Engineer: The target is an ArsR family transcriptional regulator from Desulfovibrionaceae: MHLMEQLAERLKGLSDPTRLRLLALLDCGELCICDLMEALSLPQSKVSRHMSFLKKSGWVTSHRKGKWVYYTLADPDDQLQVAILTTLREYLPNLAVGAEDHERLKQYLKIKNADSCG

The starting nanobody is: QVQLVESGGGSVQAGGSLRLSCAASGSTSSIRVMGWFRQAPGKEREGVAALLVRIEVPYYADSVKGRFTVSLDNAKNTVYLQMNSLKPEDTALYYCAAGQRFGGGWYAQEYMDYWGQGTQVTVSA

Where does it sit?

Analyst: Numbering sequentially along each chain, the binder's CDR1 residue R32 forms a salt bridge with the target's D27. CDR2 lies against the target's D27, C28 and the helix bearing H102, L105 and L109, while CDR3 reaches its G29, D75 and R89. Every structure and shift in binding here is computed, and none is confirmed by measurement.

Engineer: How is binding affected by changing the binder's R to L at position 54, G to V at 104 and G to E at 105?

Analyst: Positively, by prediction, so this becomes the working design. In CDR2, R54 has a salt bridge to the target's D27 and a backbone hydrogen bond to H102. L54 gives those up, keeps touching C28, and rests on D27 and P93. In CDR3, the glycines make almost no contact, whereas V104 meets the target's E30 and Y70, with a backbone hydrogen bond to E30, and E105 meets its K65. The added contact probably helps, but the pose also shifts, and no single change can take credit.

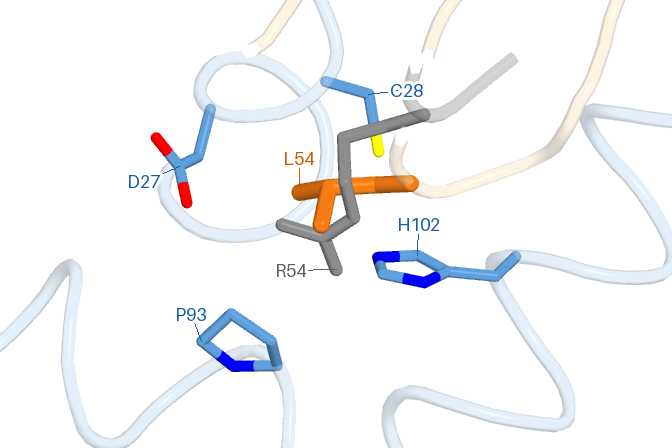
R to L at binder position 54 beside the target's D27, C28, P93 and H102, with the old side chain gray, the new one orange and target residues blue. Only one of the repeated predictions is pictured each time, with dashes for its possible hydrogen bonds; a bond that most other predictions lack is treated as absent in the text.

Engineer: Can I order L to D at position 52 without worrying about losing binding?

Analyst: No, predicted binding drops sharply. This CDR2 leucine only grazes the target's C28 and L109, yet with aspartate no reliable complex emerges. A charge beside those nonpolar side chains may be costly.

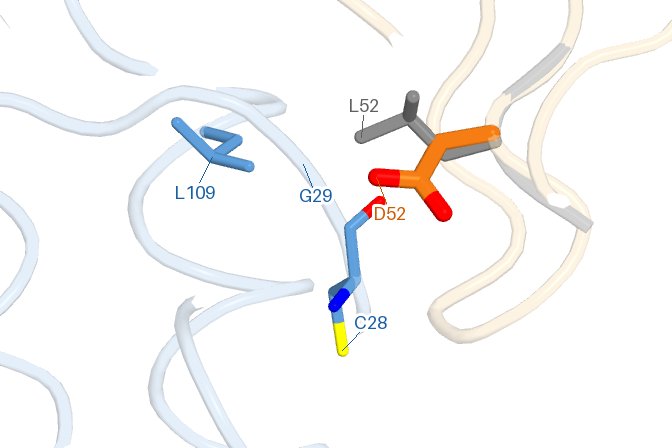
L to D at position 52, overlaid on the earlier pose near the target's C28, G29 and L109.

Engineer: Will the target be bound less tightly after F to V at position 102?

Analyst: No, about equally tightly in the prediction, and the working design keeps F102. Both CDR3 side chains rest on the target's G29, so the ring seems dispensable. Backbone hydrogen bonds to its E30 and contacts with its Y70 and K65 are lost, while the binder's V104 picks up the target's H63. The contacts don't explain why that evens out.

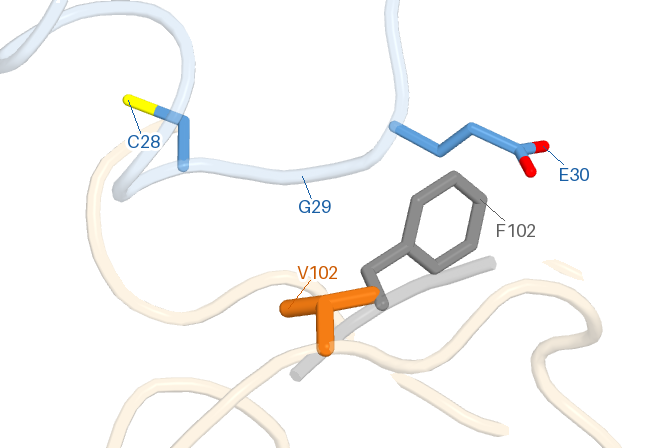
F to V at position 102 beside the target's C28, G29 and E30.

Engineer: What does R to S at position 32 do to binding?

Analyst: It is predicted to weaken it greatly. Besides its salt bridge, R32 lies against the target's D27 and R89 and hydrogen-bonds to both backbones. Serine has neither the reach nor the charge, and the binder finds no dependable placement.

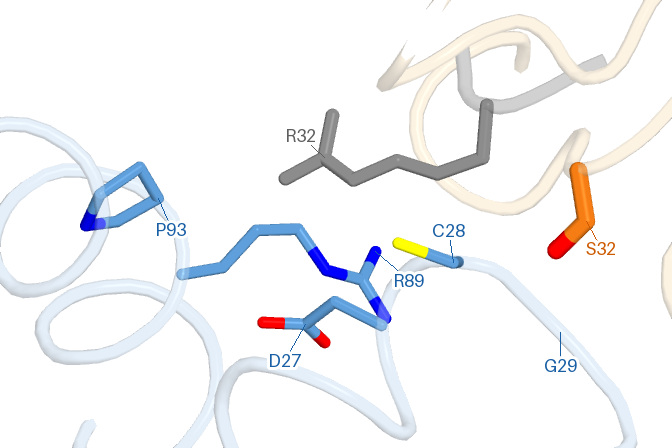
R to S at position 32 near the target's D27, R89 and P93.

Engineer: Can I safely order R to M at position 32?

Analyst: No, expect far weaker binding, with no trustworthy pose. Methionine keeps much of arginine's length but cannot form a salt bridge with the target's D27, suggesting that bulk alone is insufficient.

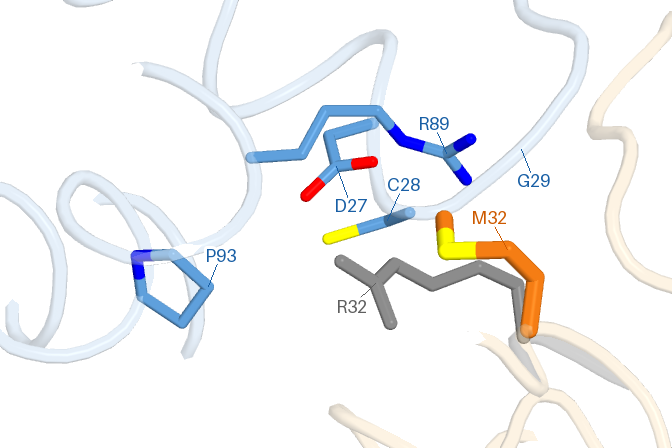
R to M at position 32, overlaid on the earlier pose near the target's D27 and R89.

Engineer: Does the grip loosen after I to S at position 55?

Analyst: Yes, considerably, by prediction. This CDR2 isoleucine nestles against the target's C28, H102, L105 and K106. With serine the pose becomes uncertain, probably because a small polar group cannot cover that surface.

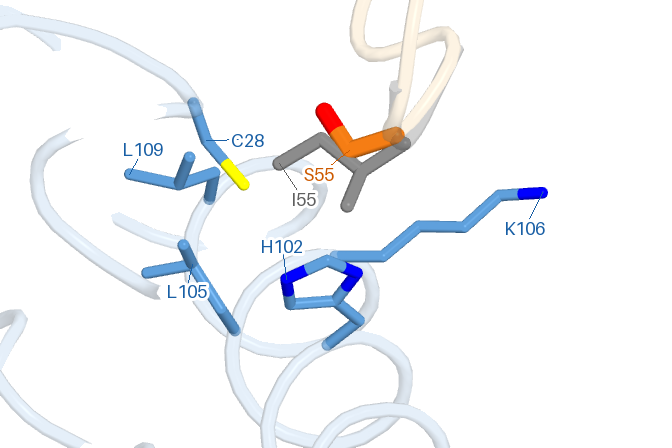
I to S at position 55, overlaid on the earlier pose near the target's C28, H102, L105 and K106.

Engineer: How is binding affected by R to Q at position 32?

Analyst: Very negatively in the prediction, which gives no convincing complex. Glutamine can donate hydrogen bonds but is shorter and neutral, so arginine's charged reach to the target's D27 looks important.

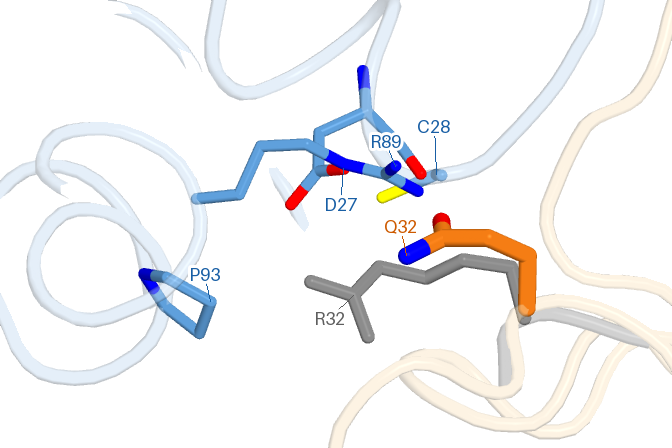
R to Q at position 32, overlaid on the earlier pose near the target's D27 and R89.

Engineer: Can I order E to S at position 56 with V to I at 57 and keep binding?

Analyst: No, computed binding falls steeply. In CDR2, E56 brushes the target's K106, and V57 sits against its K106 and L109. Neither replacement holds a lasting contact. The pose shifts, and despite some new contacts, the binder's I55 loses the target's H102 and its L54 loses D27. Either change could be responsible.

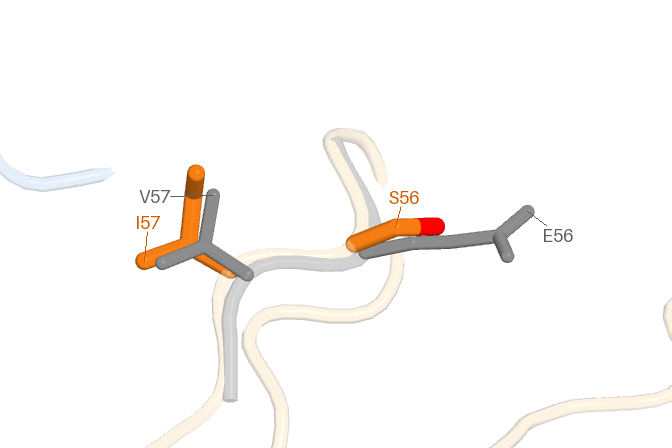
E to S at position 56 and V to I at 57, with the old binder overlaid on the new pose and no target residue near enough to draw.

Engineer: Will the target be held less tightly after L to Y at position 52 and I to D at 55?

Analyst: Yes, far less tightly by prediction, and the pose is unresolved. Aspartate puts a charge where I55 covers the target's C28 and L105, plausibly enough to explain the loss. Tyrosine's own effect near the target's C28 and L109 can't be separated out.

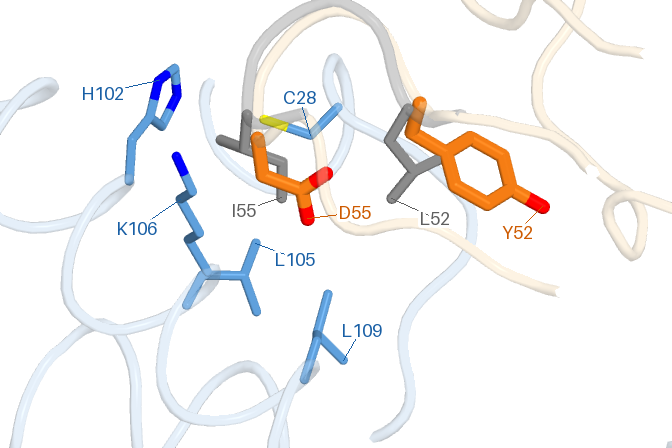
L to Y at position 52 and I to D at 55, overlaid on the earlier pose near the target's C28, L105 and L109.

Engineer: How does binding respond to L to Y at position 54?

Analyst: Very poorly, as modelled. Leucine touches the target's D27, C28 and P93, while tyrosine retains only P93. The rigid ring may not fit where the aliphatic chain does.

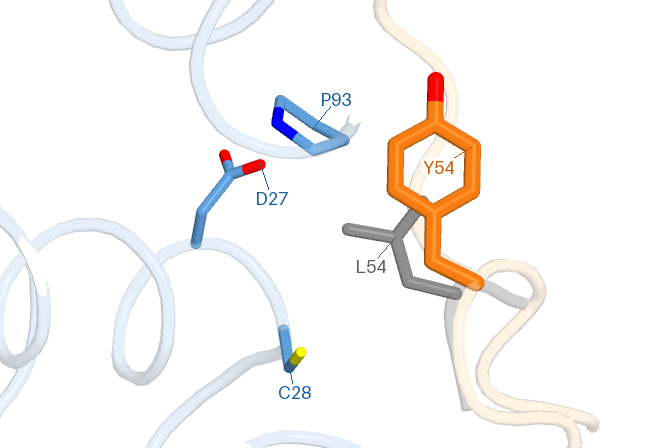
L to Y at position 54 beside the target's D27, C28 and P93.

Engineer: Is it safe to order I to D at position 55, R to W at 101 and F to S at 102?

Analyst: No, expected binding is much weaker, with no credible pose. Besides replacing I55, this removes CDR3's R101, which pairs with the target's D75 and hydrogen-bonds to its L73 backbone, and F102, which covers its G29. Any of the three could contribute.

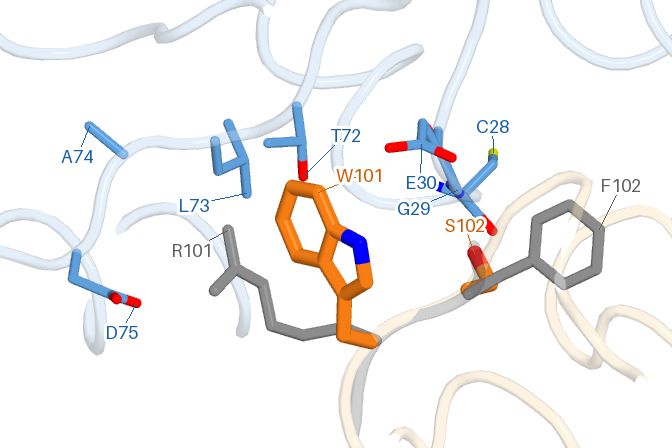
R to W at position 101 and F to S at 102, overlaid on the earlier pose near the target's G29, E30, L73 and D75.

Engineer: Will binding be looser after R to D at position 32?

Analyst: Yes, much looser by prediction, and the binder can't be placed reliably. Aspartate might complement the target's nearby R89, but it forfeits the salt bridge and would likely repel its D27.

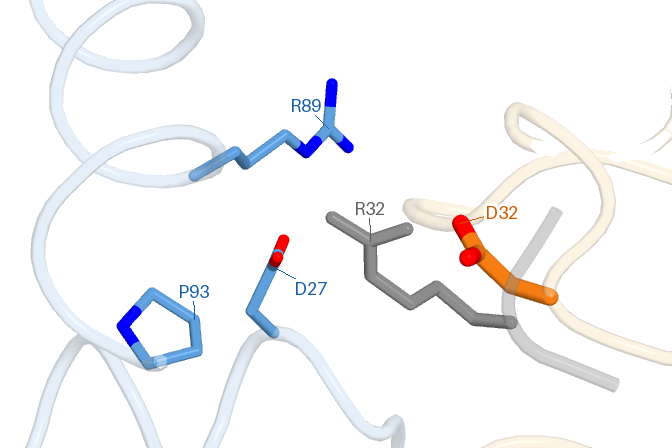
R to D at position 32 near the target's D27, R89 and P93.

Engineer: How is binding affected by G to T at position 103?

Analyst: Positively, by prediction, and the working design takes it on. This CDR3 glycine hardly reaches the target's E30, whereas threonine hydrogen-bonds to both E30 and K65. A hydroxyl can donate and accept, which probably suits these oppositely charged neighbours.

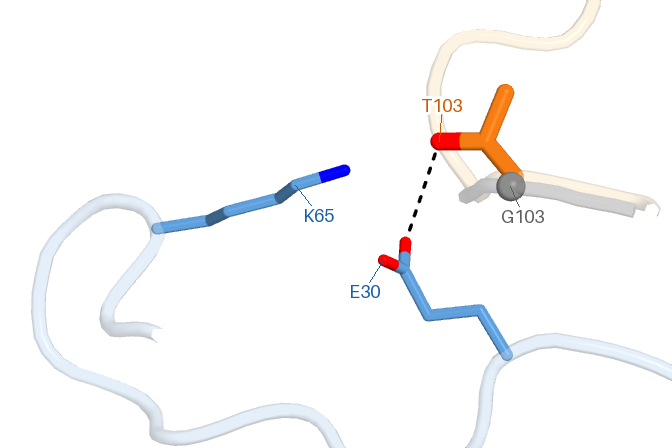
G to T at position 103 beside the target's E30 and K65.

Engineer: Can I order L to N at position 52 with L to V at 54 without losing binding?

Analyst: No, predicted binding drops. N52 gains a hydrogen bond to the target's C28 backbone, but the shorter V54 keeps C28 and loses D27. The binder's I55 also loses the target's C28 and K106. Looser CDR2 packing may outweigh the new bond.

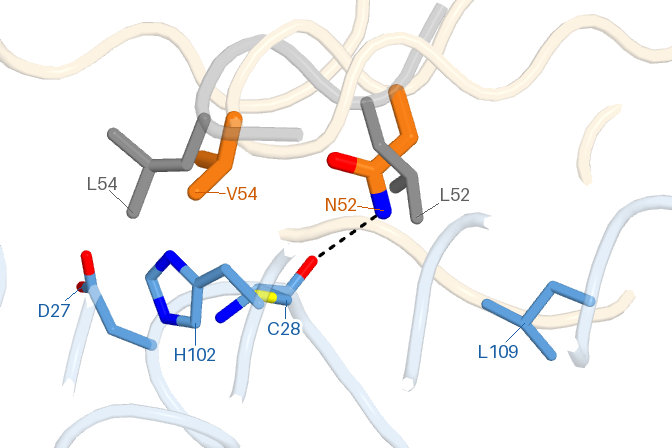
L to N at position 52 and L to V at 54 near the target's D27, C28, H102 and L109.

Engineer: Will the target be bound less tightly after L to M at position 52 and Q to L at 100?

Analyst: No, more tightly by prediction, so both join the working design. M52 settles against the target's C28 and L109, which leucine only skims. In CDR3, L100 gives up glutamine's backbone hydrogen bond to the target's R89, while R101 gains contact with its T72. Methionine's flexible, nonpolar reach plausibly helps, though neither change is tried alone.

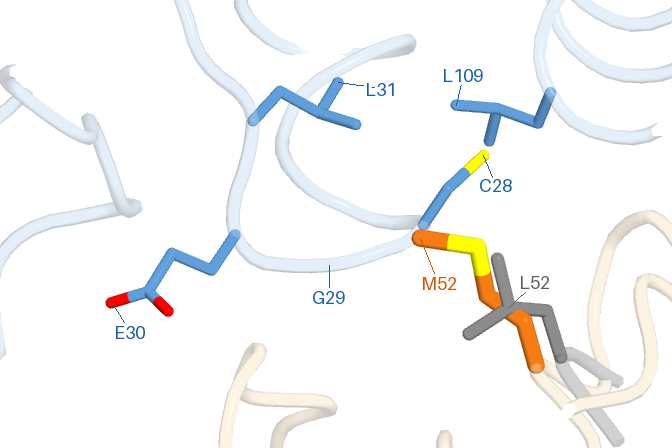
L to M at position 52 near the target's C28, G29 and L109.

Engineer: Which design comes out best?

Analyst: That one, with a confidently modelled interface and predicted binding far better than the start: QVQLVESGGGSVQAGGSLRLSCAASGSTSSIRVMGWFRQAPGKEREGVAALMVLIEVPYYADSVKGRFTVSLDNAKNTVYLQMNSLKPEDTALYYCAAGLRFTVEWYAQEYMDYWGQGTQVTVSA

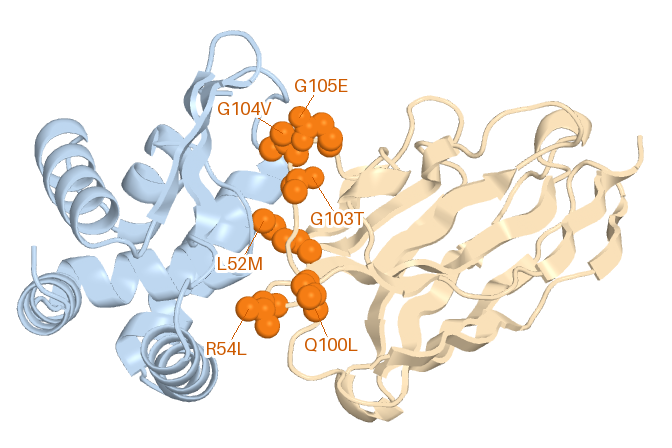
The final complex, with the target pale blue, the binder pale orange and side chains that differ from the start as orange spheres.

Engineer: So what does this target want from a binder?

Analyst: The predictions favor arginine at binder position 32, facing the target's D27. They also favor a nonpolar CDR2 face of M52, L54, I55 and V57 across the target's C28 and the helix from H102 to L109.

In CDR3, the favored design has R101 paired with the target's D75, V104 against its E30 and Y70, and E105 paired with its K65. Position 102 accepts phenylalanine or valine. Threonine is preferred to glycine at 103, though its hydrogen bonds are not evident in the final model.

They argue against replacing R32, putting small polar or acidic side chains at 55, aspartate at 52 or tyrosine at 54, and changing E56 and V57 together to serine and isoleucine.